The target is a DUF4062 domain-containing protein from Planctomycetota.

Target sequence: MRKVKIFKSVESELGQLEAEINAWIESSRVELISVTGNIAPQTHFDSAPEAFSTSDVLVIAVYEARHE

Starting antibody Fv, with each chain numbered sequentially: VH: QVQLVQSGAEVKKPGASVKLSCKASGYTFTDFAINWVRQAPGQGLEWIGRIFPEYNYASYAQKFQGRATLTADESTSTAYMELSSLRSEDTAVYFCARGLSERRAGAFGYWGQGTLVTVSS VL: DIQMTQSPSSLSASVGDRVTITCRASQSIYNGLNWYQQKPGKAPKLLIYAASTLQSGVPSRFSGSGSGTDFTLTISSLQPEDFATYYCQQHYGNPLTFGQGTKVEIK

The two are predicted to dock like this:
């Protein structure tokens, strides 16, 4: 059965995002079908108004889950 | 109130192993990676690796691959670093650190107090 | 691995001076750069993240600038409590890497 896993981060944190995605791939042992990413050009102001210089990053992984 | 409390100082001989602990409190342990950074006397900071407790999965700087082992125990909210085949150049203060927030995970906002490991014959 | 080179390795300055520390990455790291202050016997303290964002509780005399490969930490008016060693650190790529440090001494 196909499922999705969603990762959300910011452009300044791509190293952490890569590490987290790879940690999920290795630990879950799912069959990965596709990985799609997108960047939005704004950061939410309530987290750090003076830090608005970083785009949001969304990654969607589609995978085959075994009998789940 | 995020706290990282590390185990006490260790004195080891060359060839031995050491296992250090980093007990986390004040947040949901599985939500953040724990990073390990060391500093030899009079030297700079050196990243060893990080563990994701949610996945119980670690990655390492190449220099430490095969000698360092990072683990995490969710039930005690404790991360561990084991370093094997110790040499005198492994003498250093070892820190654990956590990212500032989920969106600032690579910025280490919280640090343990450090553990001195001395390797001498 | 992404190499981080700090300059100068050490400097001496007087209270009230403007201090500038530079950090250069061996490849573009966008704004994936942090600055830390460390005093002897203590853990590092985060000053700046995302190249230019001041961490909560850090005095406004500290500022960060730059993107890509060239980054600067500035202390606009040096205070006695600012003598320390300063480190840049990139987290754009893996492994994470630090600059070698800049020791700031008060004359």
């Amino acid at each position: 059965m196909r499922k999705v896993k969603i990762f959300k981060s910011v452009e300044s944190e791509l190293g952490q995002l890569e590490a987290e995605i790879n940690a999920w791939i290795e630990s879950s042992r799912v069959e990965l079908i596709s990985v799609t990413g997108n960047i939005a050009p704004q950061t939410h102001f309530d987290s750090a108004p003076e830090a608005f210089s970083t785009s949001d990053v969304l990654v969607i992984a589609v995978y085959e889950a075994r009998h789940e | 109130q995020v706290q990282l409390v590390q185990s006490g100082a260790e004195v080891k001989k060359p060839g031995a192993s050491v296992k250090l602990s980093c007990k986390a409190s004040g947040y949901t342990f599985t939500d953040f990676a724990i990073n390990w950074v060391r500093q030899a006397p009079g030297q700079g900071l050196e990243w060893i690796g990080r563990i994701f407790p949610e996945y119980n999965y670690a990655s390492y700087a190449q220099k430490f691959q095969g000698r360092a082992t990072l683990t995490a125990d969710e039930s005690t909210s404790t991360a561990y670093m084991e370093l094997s085949s110790l040499r005198s150049e492994d003498t250093a203060v070892y820190f654990c650190a956590r990212g500032l927030s989920e969106r600032r995970a690579g910025a280490f906002g919280y640090w343990g107090q450090g553990t001195l490991v001395t390797v001498s014959s | 691995d992404i190499q981080m080179t700090q300059s100068p390795s050490s400097l001496s300055a007087s209270v009230g001076d403007r201090v500038t520390i530079t950090c250069r990455a061996s490849q573009s790291i966008y704004n994936g750069l942090n600055w830390y202050q460390q005093k002897p016997g203590k853990a590092p303290k985060l000053l700046i993240y995302a190249a230019s964002t001041l961490q909560s509780g850090v005095p406004s005399r500290f500022s960060g600038s730059g993107s890509g490969t060239d980054f600067t930490l500035t202390i606009s008016s040096l205070q006695p409590e600012d003598f320390a060693t300063y480190y840049c650190q990139q987290h754009y790529g893996n492994p994470l890497t630090f600059g070698q440090g800049t020791k700031v001494e008060i004359k």

All structures and binding outcomes here are computed predictions, with no affinity measurements behind them.

Q: Trial 1 makes the swaps heavy R104Y and light N94L in the starting design, the first baseline. What happens?

A: The pair is predicted to be very harmful and is dropped. Heavy R104 only grazes target V10 and E13, while light N94 in CDR-L3 rests against target G15 and hydrogen-bonds to its backbone. Leucine's side chain cannot make that bond, but the variant has no reliable pose to show which swap matters.

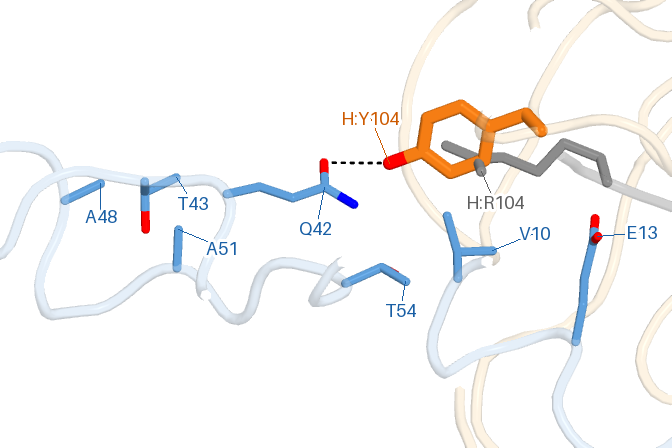
Heavy R104Y near target V10 and E13, with old side chains gray, new ones orange and target residues blue in all close-ups. Dashes in these pictures mark polar contacts in a single prediction; only those that persist from model to model count as bonds in the text.

Q: How do heavy G106V and light N94T fare in trial 2?

A: They are predicted to be harmful, so the baseline stands. Heavy G106 in CDR-H3 hydrogen-bonds through its backbone to target E13. Branched side chains might crowd this contact or the one at target G15, though the new geometry is uncertain.

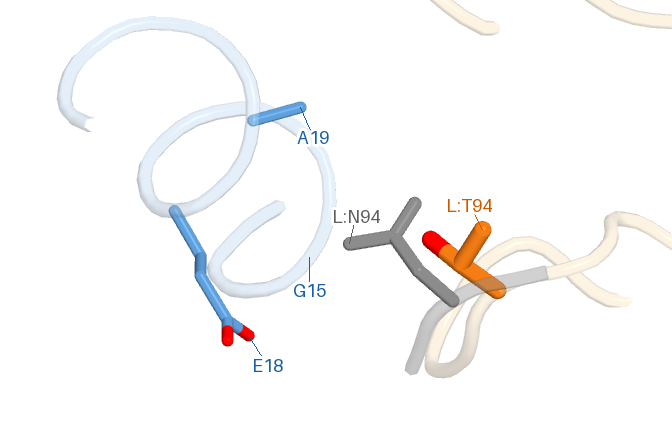
Light N94T beside target G15, E18 and A19.

Q: Trial 3 tries light Y30W and light Y92L. What is the effect?

A: The change is predicted to be harmless, but with no gain it is not kept. At light 30 in CDR-L1, tryptophan loses tyrosine's hydrogen bond to target E11 but lies against both E11 and L14. Light L92 still touches target L14 and keeps the backbone-to-backbone bond with G15, which needs no aromatic ring.

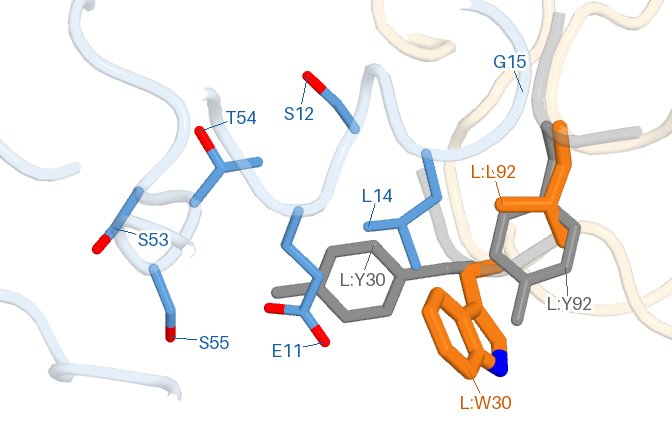
Light Y30W and Y92L with target E11, L14 and G15.

Q: What comes of heavy R104L and G106P with light Y92F and N94Y in trial 4?

A: This set is predicted to be very harmful and is discarded. Proline lacks the backbone NH that heavy G106 can offer target E13, and tyrosine adds bulk beside target G15. Either could matter, but four swaps and no trustworthy pose leave the cause open.

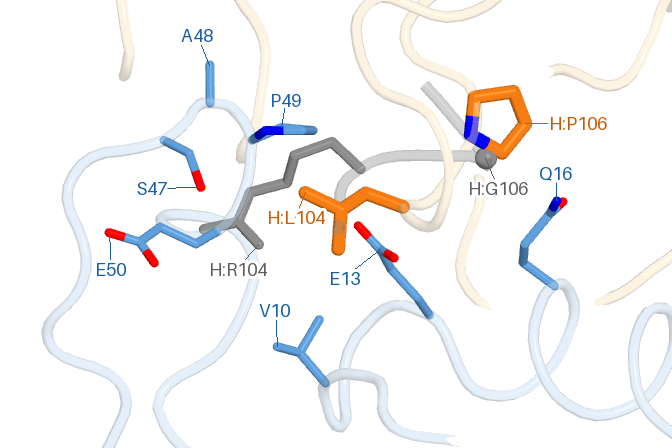
Heavy R104L and G106P near target V10, E13 and Q16.

Q: Trial 5 pairs heavy Y55V with light T53W. How does it compare?

A: It is predicted to be harmful and is set aside. Heavy Y55 in CDR-H2 lies against A23 and W24 on the target helix, whereas light T53 has no lasting contact. Valine may be too short to cover that patch, although the variant cannot be placed reliably.

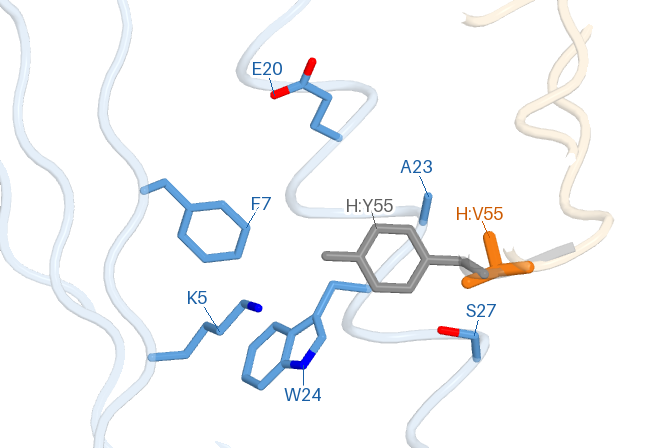
Heavy Y55V facing target A23 and W24.

Q: What do light N31H and Y92F do in trial 6?

A: They are predicted to be harmless, and the baseline is unchanged. Light N31 brushes target S12 and T54, and histidine brushes only S12. Light F92 preserves the contacts with target L14 and G15, so the tyrosine hydroxyl seems dispensable. Light Y30 loses its hold on target E11 at no evident cost.

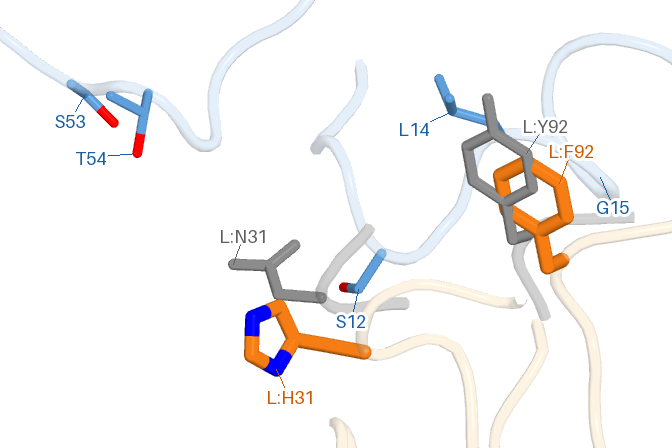
Light Y92F and N31H near target S12, L14 and G15.

Q: In trial 7, heavy Y55V comes with light Y30M. What follows?

A: This pairing is predicted to be harmful and is not adopted. The rings touching target A23, W24 and E11 are gone, and no dependable pose emerges. Two setbacks with different partners cast suspicion on heavy Y55V without isolating it.

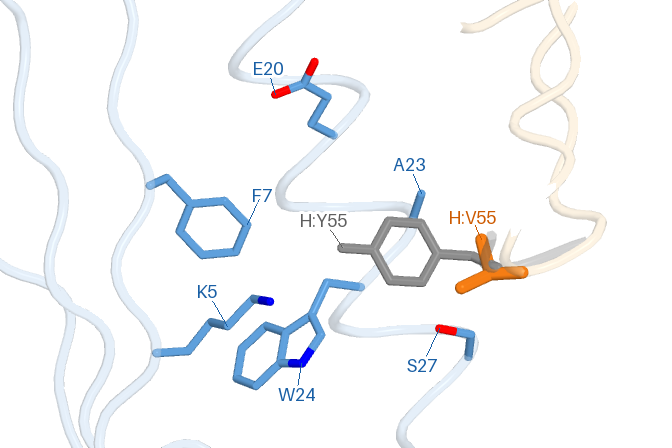
Heavy Y55V with target E20, A23 and W24.

Q: Trial 8 introduces light G32K and G93R. What is the result?

A: The swaps are predicted to be very harmful, and neither is retained. Light G32 just reaches target S12, and light G93 just reaches target G15. Long, charged side chains may not fit so near the target, an inference with no firm pose to support it.

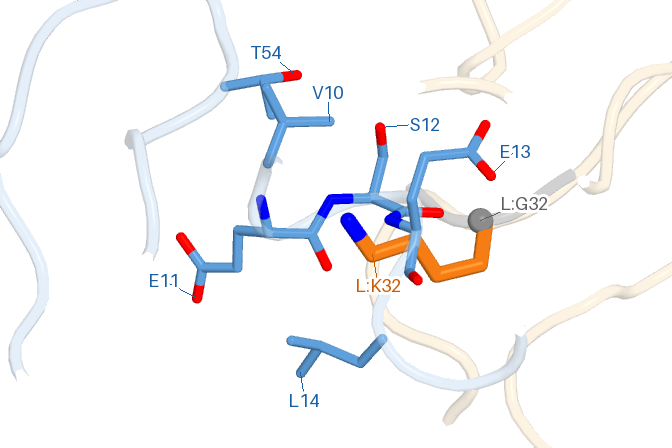
Light G32K, laid onto the earlier design's pose, near target E11, S12 and E13.

Q: How does trial 9, heavy R50K with light N94D, turn out?

A: Though chemically modest, it is predicted to be harmful, and the baseline stays. Heavy R50 skims target G15, Q16 and A19. Aspartate at light 94 cannot donate asparagine's side-chain hydrogen bond to target G15, and it adds negative charge against an acidic helix. The pose is too uncertain to confirm either explanation.

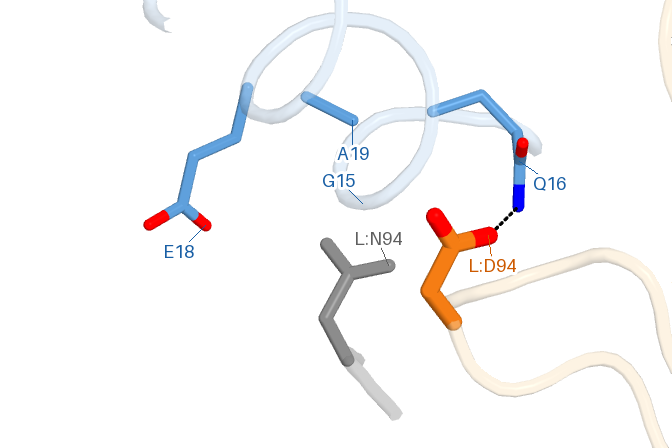
Light N94D near target G15, Q16 and E18.

Q: What about heavy Y55H and light Y30H in trial 10?

A: The two histidines are predicted to be harmful and are left behind. No convincing pose replaces the tyrosine contacts with target A23, W24 and E11. As with valine, a smaller residue at heavy 55 may cover the helix poorly, but the light swap could contribute.

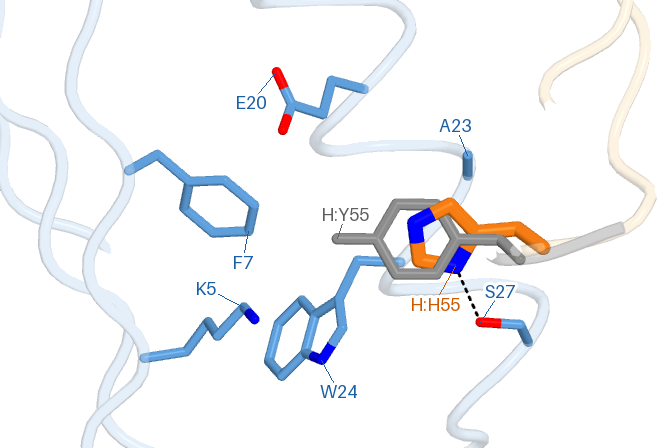
Heavy Y55H beside target A23 and W24.

Q: Trial 11 combines heavy F52W and light Y30L. What changes?

A: The combination is predicted to be harmless and does not displace the baseline. Heavy W52 keeps phenylalanine's contacts with target A19, E20 and A23 but loses Q16. Light L30 touches target E11 without a hydrogen bond. Heavy R50 and light H91 gain bonds to target Q16, and light N31 to S12, perhaps offsetting losses that include light Y92's contact with target L14.

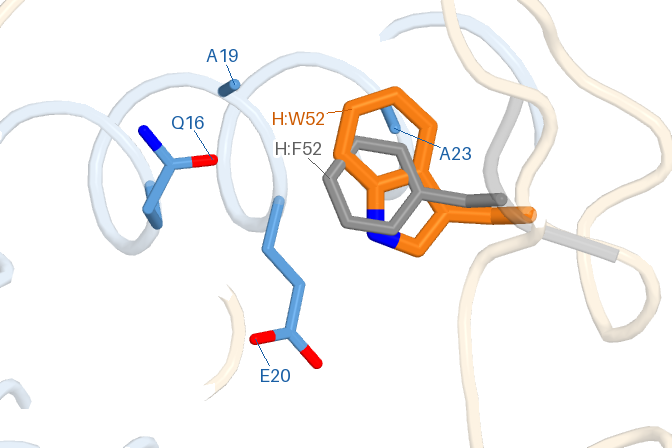
Heavy F52W against target Q16, A19, E20 and A23.

Q: What is the outcome of heavy R103Y and G106K in trial 12?

A: They are predicted to be very harmful and are rejected. Heavy R103, though near the like charge of target K8, rests on V10 and forms a salt bridge with D56, which tyrosine cannot do. Lysine might also crowd the approach to target E13. The modelling yields no credible pose to separate these effects.

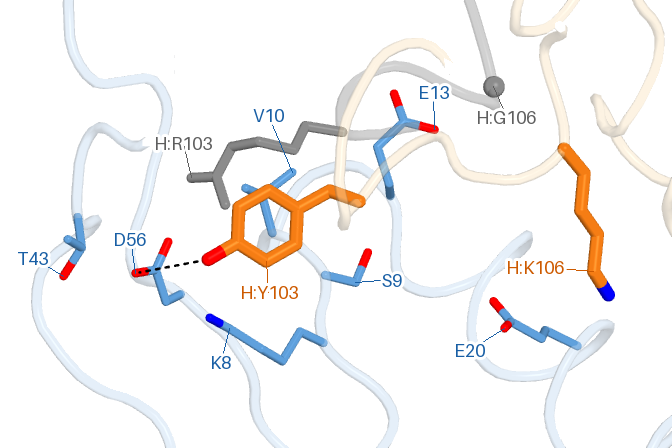
Heavy R103Y and G106K near target K8, V10, E13 and D56.

Q: Trial 13 makes heavy I34M and A105P with light N94G and L96I. How does it fare?

A: The set is predicted to be helpful and becomes the baseline. Heavy P105 gives up alanine's backbone bond to target E13 but nestles against E13 and Q16, possibly stiffening CDR-H3. Light G94 loses asparagine's contacts with target G15, light I96 newly grazes Q16, and heavy 34 stays out of contact. Heavy R104 gains a bond to target S12, while light Y30 lets go of E11. Room at light 94 may matter more than its old bond, but no single swap can take the credit.

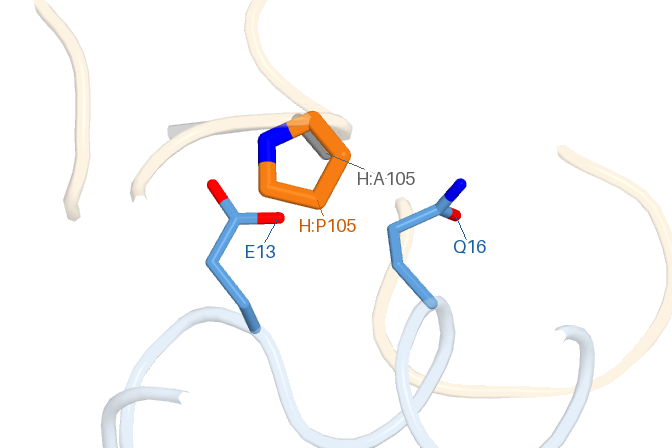
Heavy A105P next to target E13 and Q16.

Q: Trial 14 adds heavy A107T and light H91S. What is their effect?

A: Together they are predicted to be helpful, and both join the baseline. Heavy A107 hardly reaches target E13, whereas threonine, with a hydroxyl suited to a carboxylate, hydrogen-bonds to it. Light S91 loses histidine's bond to target E13 but still touches it and gains a backbone bond to Q16. Farther off, heavy E54 forms a salt bridge with target K5, heavy Y55 bonds to K5, and heavy R103's backbone bonds to S9. This wider polar network may explain the gain.

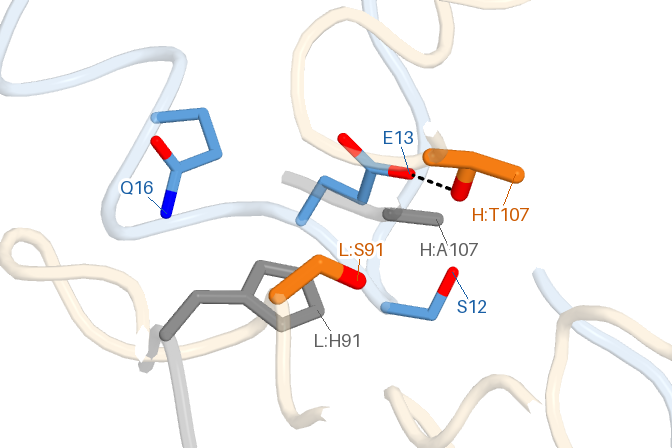
Light H91S and heavy A107T around target S12, E13 and Q16.

Q: What do heavy P53I and light N31G bring in trial 15?

A: These swaps are predicted to be helpful and are carried forward. Heavy 53 has no lasting target contact before or after. In the baseline, light N31 touches target F52 and bonds to T54, while glycine merely brushes S12. Light Y30's contacts with target E11, which had returned, disappear again. The contacts do not explain the improvement.

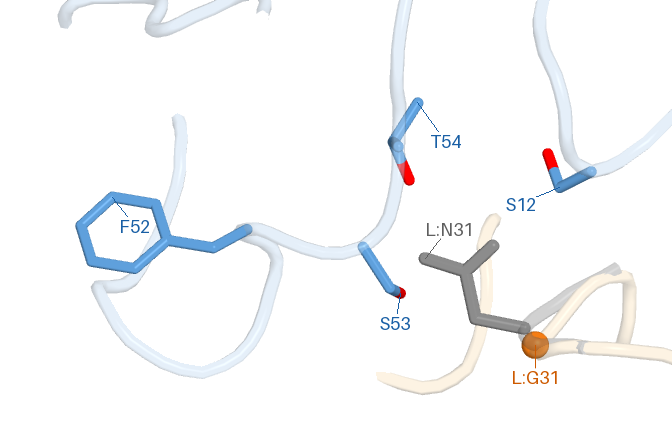
Light N31G near target S12, F52 and T54.

Q: How do heavy P105V and light S52D perform in trial 16?

A: They are predicted to be harmful, so the baseline holds. Heavy V105 keeps proline's contact with target Q16 and restores a backbone bond to E13, while light D52 loses serine's faint touch on target A51. Lost rigidity or added negative charge could be responsible, but the contacts show no clear cause.

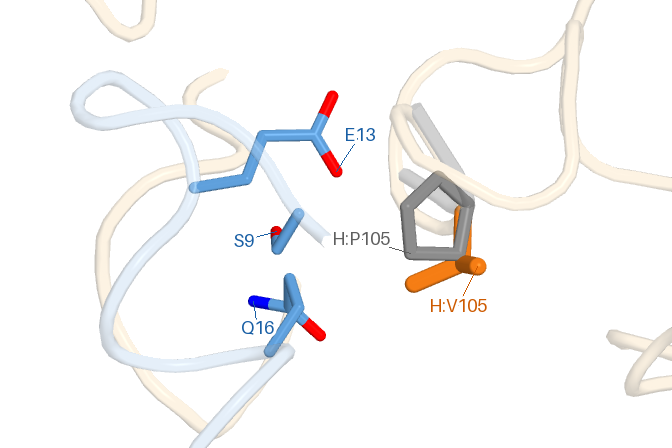
Heavy P105V near target S9, E13 and Q16.

The best design comes from trial 15 and carries heavy I34M, P53I, A105P and A107T with light N31G, H91S, N94G and L96I. It is predicted to be far better than the start, with moderate confidence in its interface.

Final sequence: VH: QVQLVQSGAEVKKPGASVKLSCKASGYTFTDFAMNWVRQAPGQGLEWIGRIFIEYNYASYAQKFQGRATLTADESTSTAYMELSSLRSEDTAVYFCARGLSERRPGTFGYWGQGTLVTVSS VL: DIQMTQSPSSLSASVGDRVTITCRASQSIYGGLNWYQQKPGKAPKLLIYAASTLQSGVPSRFSGSGSGTDFTLTISSLQPEDFATYYCQQSYGGPITFGQGTKVEIK

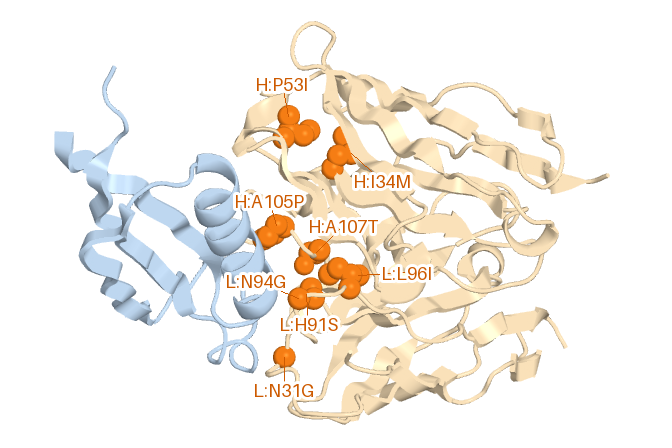
The final complex, with the target pale blue, the binder pale orange and side chains that differ from the start as orange spheres.

Q: What does this target want from a binder?

A: The predictions favor aromatic side chains at heavy 52, 55 and 57, covering the target helix at A19, E20, A23, W24 and E26. They also favor opposite charges facing the target's strands, with heavy E54 at target K5 and heavy R103 at target D56. Target E13 takes hydrogen bonds from the heavy G106 backbone and from heavy T107. Target Q16 is held by heavy R50 and P105, light I96, and the backbones of small residues at light 91, 93 and 94. Light 92 accepts tyrosine, phenylalanine or leucine against target L14, and light 30's bond to target E11 appears optional.

The predictions argue against shrinking heavy Y55, removing the charge of heavy R103, replacing the glycines at heavy 106 and light 32 and 93, or putting bulk or negative charge at light 94. Each of these cautions rests on swaps made in combination.